Designing a minibinder for the ATP synthase epsilon chain

The target was the ATP synthase epsilon chain from the Patescibacteria group.

Target sequence: MNTLKFKIATPEKVVYENEIFQVSIPTTTGEITILPNHSPLVSILQAGELRFKDNEGEHLMAVSGGFLEIRANNELIILADNAERAEHIDIDRAEEARNRAEEQMKAVKTGEDIDYAKLQAIIEREVNRMRVGKKYKNIKINS

Starting binder: SMSDSELAAQYVAAVNKVRAQGGRPELTDAEAAEVVELMNRYKALMERLMDAEEAGEDTTEIRRQIAEVRSKYRRMLYGE

Folding the sequences together gives this model.
Amino acid sequence: MNTLKFKIATPEKVVYENEIFQVSIPTTTGEITILPNHSPLVSILQAGELRFKDNEGEHLMAVSGGFLEIRANNELIILADNAERAEHIDIDRAEEARNRAEEQMKAVKTGEDIDYAKLQAIIEREVNRMRVGKKYKNIKINS
Amino acid sequence: SMSDSELAAQYVAAVNKVRAQGGRPELTDAEAAEVVELMNRYKALMERLMDAEEAGEDTTEIRRQIAEVRSKYRRMLYGE
């Protein structure tokens, strides 16, 4: 069966590296699905869910930020700002982190010198983690 | 196979699409060259990180440089 050489990395670590059959990736211009022998492509990631299939089955990840590059030799690399397997997401902790960032944003309106863009990025990441984690639990319940 | 110049053009086009979504003007020629250099450096730094981790080496400086490059390309995308 034809495969892609697939790697997902963040600044902290390589999150996944293996051969896969297909991957669906959230991009700023929409979700794209990549199969082996795809033309070379560069795209910017959007916060969302990443889905791929390998010889062990289907996998779901929450990703935010970064870019992808498809090379002619069936190599695909994703350099994400954040990437996390759905089964490892602690939904309650993601909700708490979102709430803390939202509270800190209220402090900015009271004159504290806090980087608003960083707080927005944290909120977007945590909302995405909650959504993807909840989707995983729903798939598991209904299967 | 895709040449380096074709890949570079795709990086610039992808960045310009995001900028257009945010109402920002297209990259100048100098900025386009900078974004290509940043993306290539980021890929090289990620390869160095992976090699250093496998070898058990200190990765503190590599991670700092990765964070710096990531910050720069995000500014070109979003104006942060």
């Amino acid at each position: 069966m034809n495969t892609l050489k697939f790697k997902i990395a963040t600044p902290e670590k390589v999150v996944y590296e293996n051969e896969i059959f297909q991957v669906s990736i959230p991009t700023t211009t929409g979700e794209i699905t990549i199969l082996p022998n795809h033309s070379p492509l560069v795209s910017i990631l959007q916060a969302g869910e990443l889905r791929f299939k390998d010889n062990e089955g289907e996998h779901l990840m929450a990703v935010s930020g970064g870019f992808l590059e498809i090379r002619a030799n069936n190599e695909l690399i994703i350099l994400a700002d954040n990437a996390e397997r759905a089964e490892h997401i602690d939904i309650d902790r993601a909700e708490e982190a979102r709430n803390r960032a939202e509270e800190q944003m209220k402090a900015v309106k009271t004159g504290e010198d806090i980087d608003y863009a960083k707080l927005q990025a944290i909120i977007e990441r945590e909302v995405n983690r909650m959504r993807v984690g909840k989707k995983y639990k729903n798939i598991k319940i209904n299967s | 196979s895709m040449s380096d110049s074709e890949l570079a053009a795709q990086y610039v086009a992808a960045v310009n699409k995001v900028r257009a979504q945010g109402g920002r003007p297209e990259l100048t020629d100098a900025e386009a060259a900078e974004v290509v250099e940043l993306m290539n450096r980021y890929k090289a730094l990620m390869e160095r990180l992976m090699d250093a981790e496998e070898a058990g080496e200190d990765t503190t400086e590599i991670r700092r440089q990765i964070a710096e490059v990531r910050s720069k390309y995000r500014r070109m995308l979003y104006g942060e």

All structures and binding effects described here were computed, not measured.

1. The first candidate carried K43Y and Y78L. Predicted verdict: a large loss. The binder's K43, on helix 2, had lain against target F67 and formed a salt bridge with target E69, while its Y78, on helix 3, only grazed the target. No reliable complex emerged, so neither mutation could be singled out.

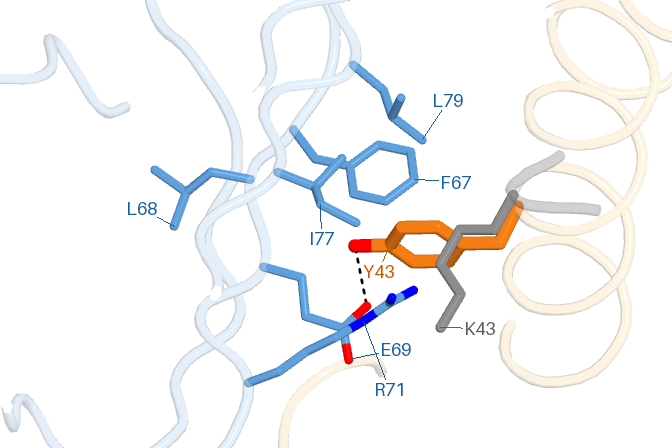
K43Y near target F67, E69 and R71, with the old side chain gray, the new one orange and target residues blue. These views use one predicted model apiece and draw its polar contacts as dashes; a bond that most other predictions lack is treated as absent in the text.

2. With Y42R and R70Y, the complex was predicted to form far less readily, and its arrangement was uncertain. The binder's Y42, on helix 2, had covered target F67 and L79, and its R70, on helix 3, had paired with target D81. Putting a charge on a greasy patch and removing one from an acid could both have hurt.

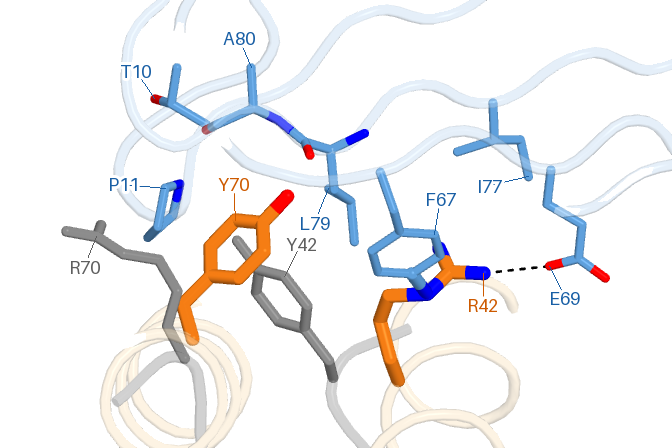
R70Y and Y42R near target P11, F67 and L79.

3. Where M50F and R70A were made, predicted affinity fell steeply. On helix 2, F50 kept the methionine's contacts with target K7 and V14 and added A9. A70 still touched target P11 but could not pair with D81, and the binder's helix 1 lost backbone hydrogen bonds to target P40 and T28.

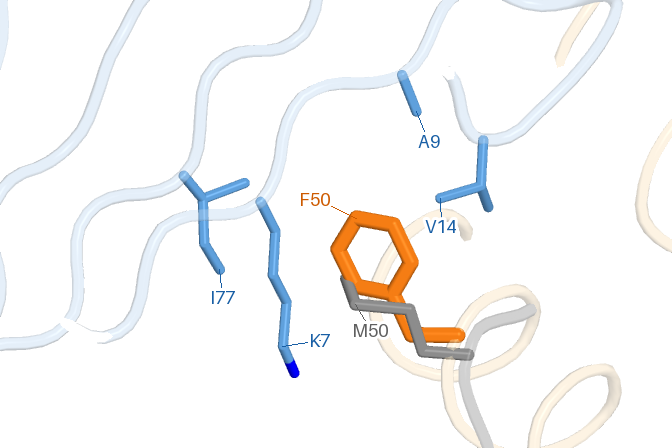
M50F beside target K7, A9 and V14, with the old binder laid onto the new pose.

4. Carrying V18N, the binder formed a weaker predicted interaction than the running best, still the starting design. Valine, on helix 1, had rested against target T28 and I44, which asparagine hardly reached. A polar amide was probably a poor substitute for a branched hydrocarbon beside isoleucine.

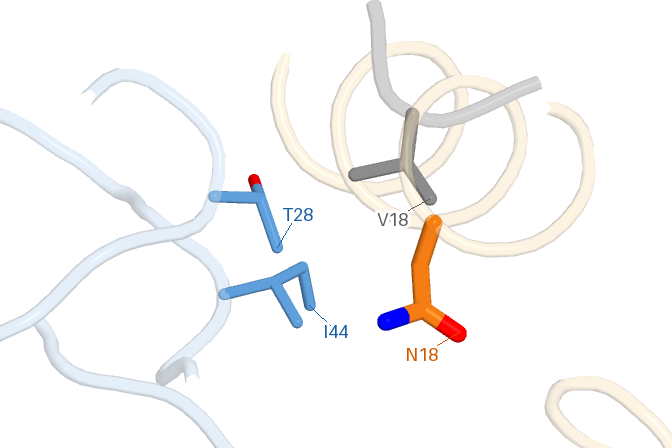
V18N beside target T28 and I44.

5. R70A alone made the binder inferior to the running best in predicted binding. Alanine held no lasting contact, giving up both the packing on target P11 and the salt bridge to target D81. This isolated position 70 as a contributor, and the steeper fall in candidate 3 suggested that M50F had added a cost there.

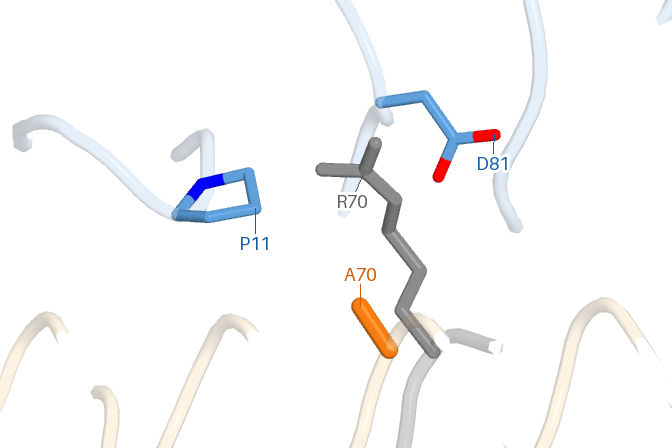
R70A near target P11 and D81.

6. The next candidate paired M39L with R70A. Predicted verdict: a loss. On helix 2, leucine lay against target F67 as methionine had, while A70 again lacked the salt bridge to target D81. The result resembled that of R70A alone, so M39L offered no evident rescue.

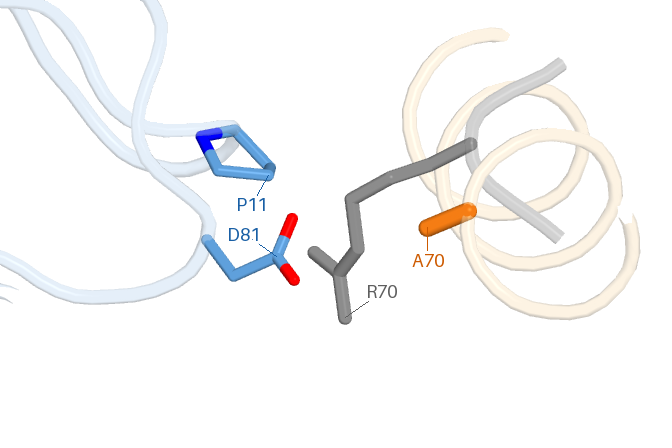
R70A, made alongside M39L, near target P11 and D81.

7. With L7I and Y11H, both on helix 1, the complex was expected to form about as readily as before. I7 only brushed target E69, where leucine had packed. H11 kept the tyrosine's contacts with target V42 and F67 but lost its hydrogen bond to E69, suggesting that this bond was dispensable. Neither mutation was kept.

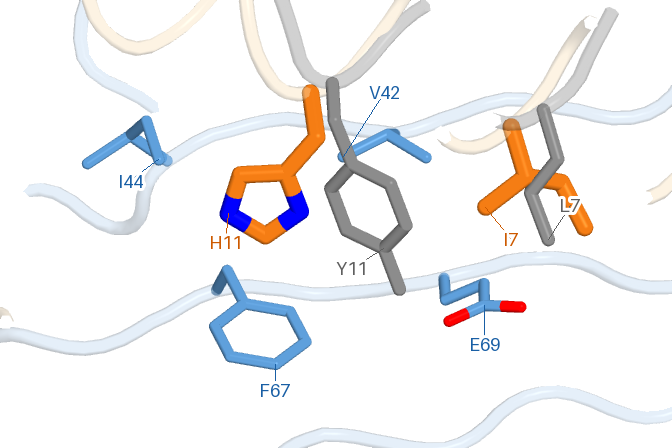
Y11H and L7I near target V42, F67 and E69.

8. Where K43V was made, predicted affinity climbed. Lysine had paired with target E69, but it also sat near the positive target R71. Valine gave up that salt bridge and nestled against target F67 and L79, while the binder's E47 gained a salt bridge with R71. Better hydrophobic packing and relief from repulsion plausibly outweighed the lost pair. This became the running best.

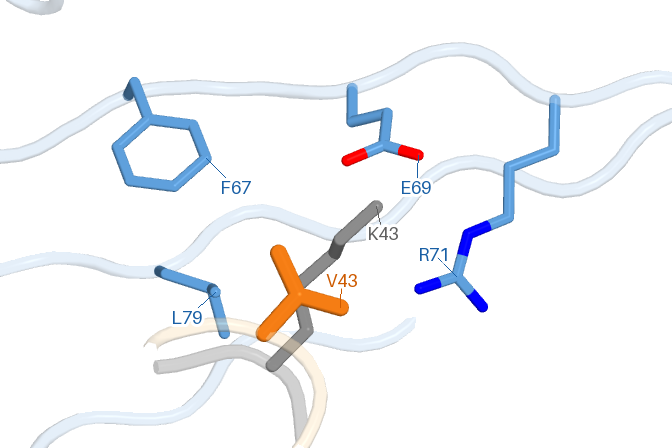
K43V among target F67, E69, R71 and L79.

9. Carrying Q21F and V43I, the binder formed a much weaker predicted interaction than the running best. On helix 1, phenylalanine lost the glutamine's hydrogen bond to the backbone of target T28 and found no stable replacement. I43 retained target F67 and L79 and also reached E69. Crowding by the larger isoleucine was possible, but the two effects could not be separated.

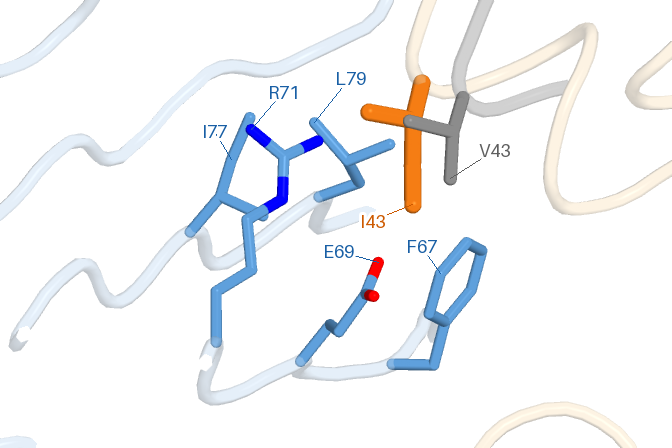
V43I among target F67, E69 and L79.

10. In predicted binding, Q21D with M46V left the binder on par with the running best, and neither was kept. D21 also lost the bond to target T28, so that loss alone seemed unlikely to explain candidate 9. On helix 2, V46 held target A9 and L79 but let go of T10 and P11, apparently at little cost.

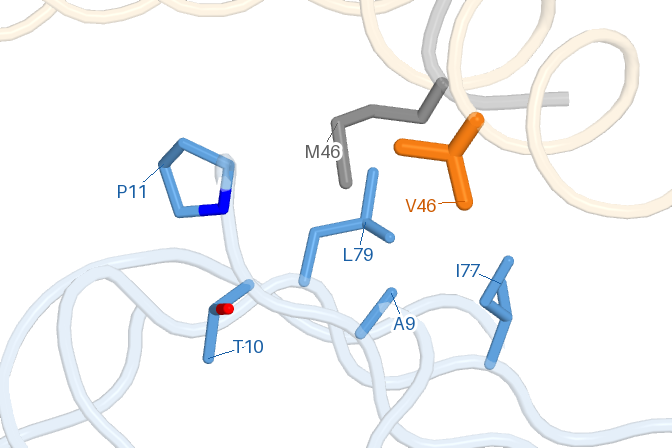
M46V near target A9, T10, P11 and L79.

11. Y73F was tried on helix 3. Predicted verdict: neutral. Phenylalanine leaned on target F67 just as tyrosine had. The tyrosine's hydrogen bond to target D81 had already vanished with K43V, so its hydroxyl probably had little left to contribute. The running best retained Y73.

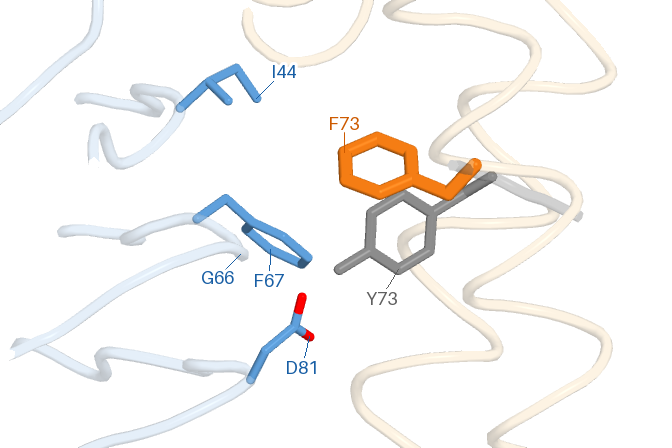
Y73F near target F67 and D81.

12. With M39L and M46Y, the complex was predicted to form less readily. L39 still met target F67, and Y46 touched target A9, T10, P11 and L79, just as methionine had. The binder's Y73 came off F67. A rigid ring at 46 may have fitted poorly, although the largely unchanged contacts did not settle the cause.

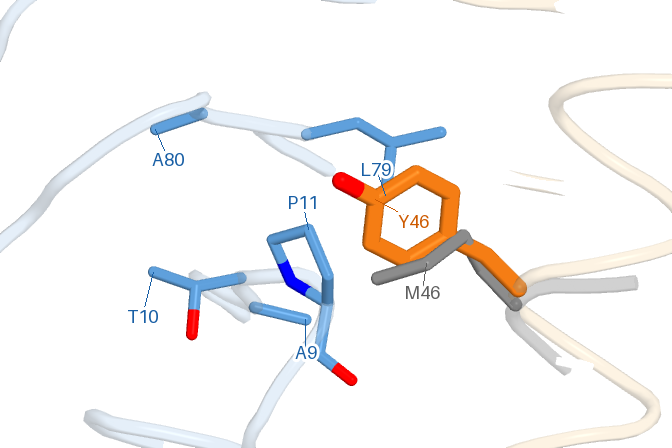
M46Y against target A9, T10, P11 and L79.

13. Where Q10K and R74E were made, predicted affinity dropped sharply. On helix 1, Q10 had hydrogen bonded to the backbone of target P40 and V42, whereas lysine merely touched V42. On helix 3, R74E turned a salt bridge with target D81 into a meeting of two negative charges. Either change could have been costly.

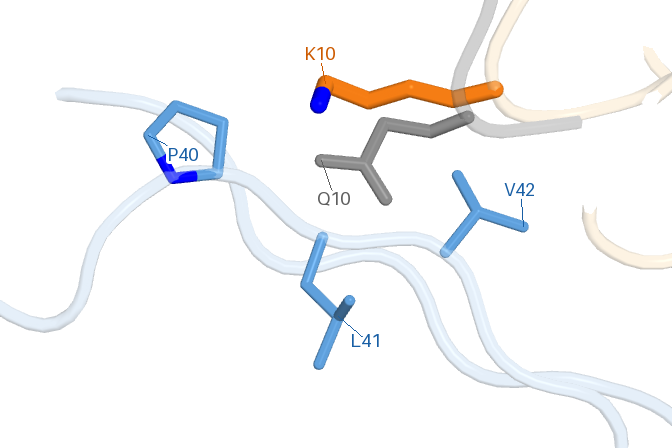
Q10K beside target P40, L41 and V42.

14. Carrying Y42R and V43A, the binder formed a far weaker predicted interaction than the running best, with no dependable model of the complex. Both original side chains had covered target F67 and L79, so a charged residue and a very small one probably left that patch poorly buried. Y42R had now appeared in two such collapses, though never alone.

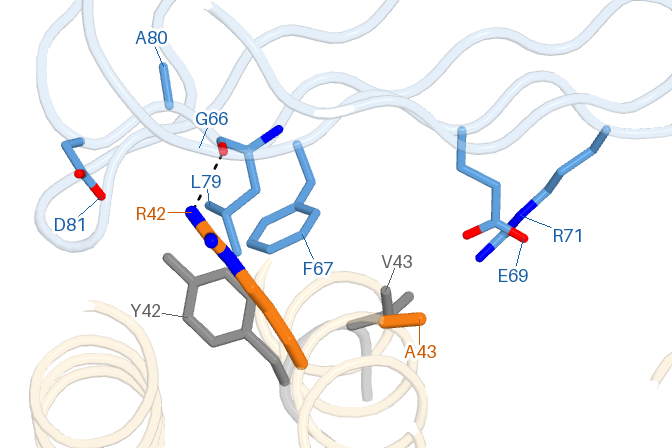
Y42R and V43A near target F67 and L79.

15. A14D with Y73M made the binder far inferior to the running best in predicted binding. On helix 1, the small A14 had fitted against target V42 and I44. Aspartate kept only I44 and brought a charge to a hydrophobic surface. Since M73 still met target F67, A14D was the likelier cause, though it was not tested separately.

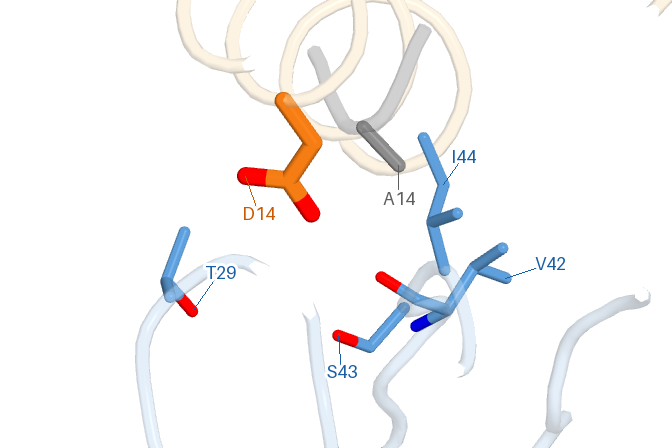
A14D beside target V42 and I44.

16. K17E and E54R were tried together. Predicted verdict: a gain. On helix 1, the binder's new E17 settled against target T29, which lysine had only skimmed. On helix 2, E54 had made no persistent contact, but R54 formed a salt bridge with the target's own E17, despite lying near the positive target K7. Either new contact might have helped, and both mutations entered the running best.

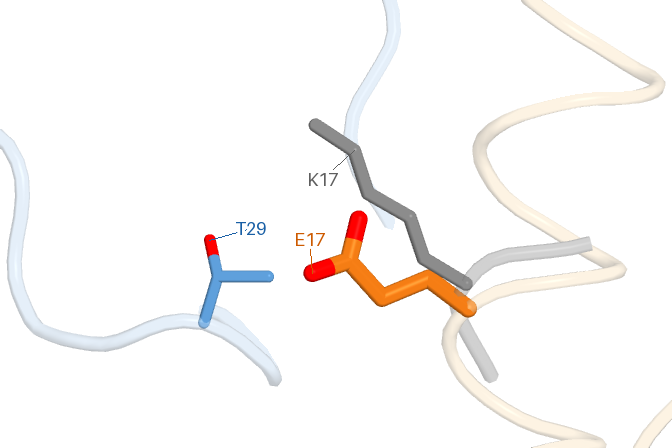
K17E beside target T29.

17. With R70E and Y73N, the complex was expected to form far less readily. E70 faced target D81 with a like charge where arginine had made a salt bridge, and N73 lost hold of target F67. Repulsion and lost packing probably compounded each other, consistent with the earlier cost of removing R70.

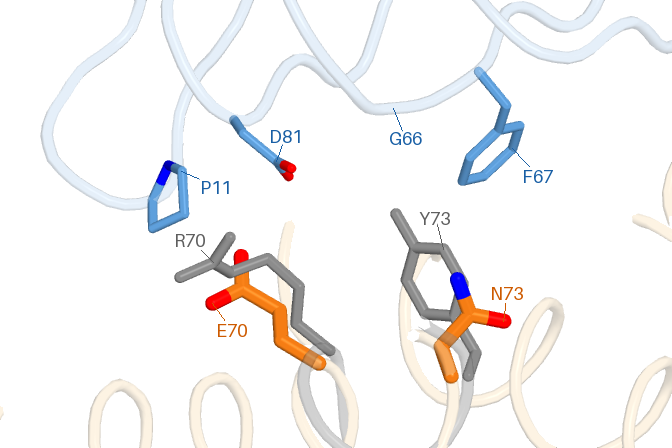
R70E and Y73N near target F67 and D81.

18. Where L49F and R63K were made, predicted affinity rose. On helix 2, leucine had touched target P11, while the larger phenylalanine lay along target E12 and K13. On helix 3, K63 preserved the arginine's salt bridge and backbone hydrogen bond with target E12, losing the bond to P11. The ring may have covered this stretch better, but the credit belonged to the pair, which joined the running best.

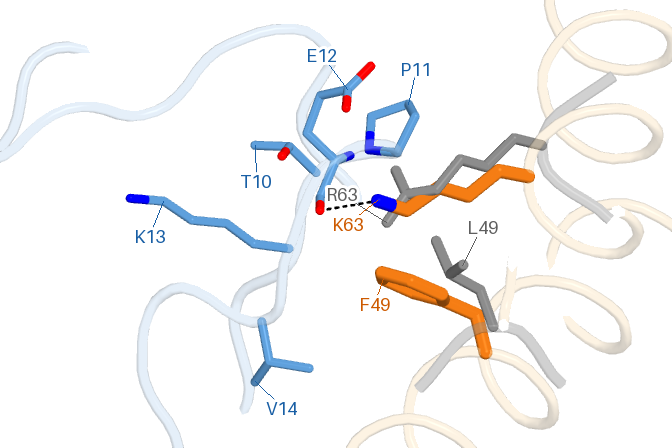
R63K and L49F beside target P11, E12 and K13.

19. Carrying D51E and R70Q, the binder formed a predicted interaction that roughly matched the running best. Neither acid at position 51, on helix 2, engaged the target steadily. Q70 replaced the salt bridge to target D81 with a hydrogen bond, suggesting that a neutral donor could serve where alanine had not. Neither mutation was kept.

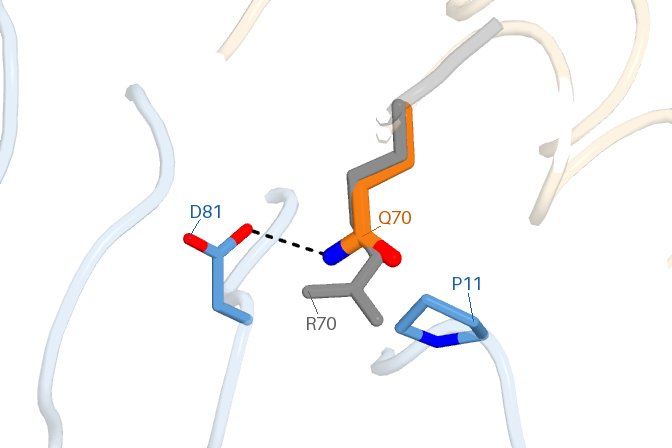
R70Q near target P11 and D81.

The best design overall was candidate 18, carrying K17E, K43V, L49F, E54R and R63K. It had a confidently modelled interface and was predicted to bind far better than the starting design.

Final binder: SMSDSELAAQYVAAVNEVRAQGGRPELTDAEAAEVVELMNRYVALMERFMDAERAGEDTTEIKRQIAEVRSKYRRMLYGE

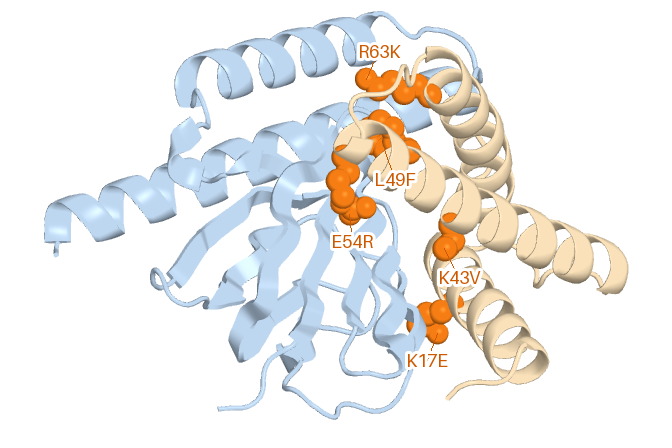
The whole final complex, with the target pale blue, the binder pale orange and the side chains that differ from the start as orange spheres.

The predictions favored hydrophobic cover for target F67 and L79, supplied by binder M39, Y42, V43 and Y73. Valine at 43 was the one gain traced to a single mutation, and phenylalanine served as well as tyrosine at 73. Nearby, binder M46 and M50 covered the target strand around A9. On helix 1, the models favored small A14 and nonpolar V18 against target I44, with Q10 bonding to the backbone of target V42.

Around these patches, the predictions favored polar partners: arginine or glutamine at binder position 70 and arginine at 74 for target D81, a positive residue at 63 for target E12, and binder E47 for target R71. Binder E17 with R54, and F49 with K63, were favored as pairs.

The clearest things to avoid were asparagine at binder position 18 and alanine at 70. On the weaker evidence of paired mutations, the predictions also disfavored acids facing target D81, charges at binder positions 14 and 42, side chains larger than valine at 43, and aromatic rings at 21, 46 and 50.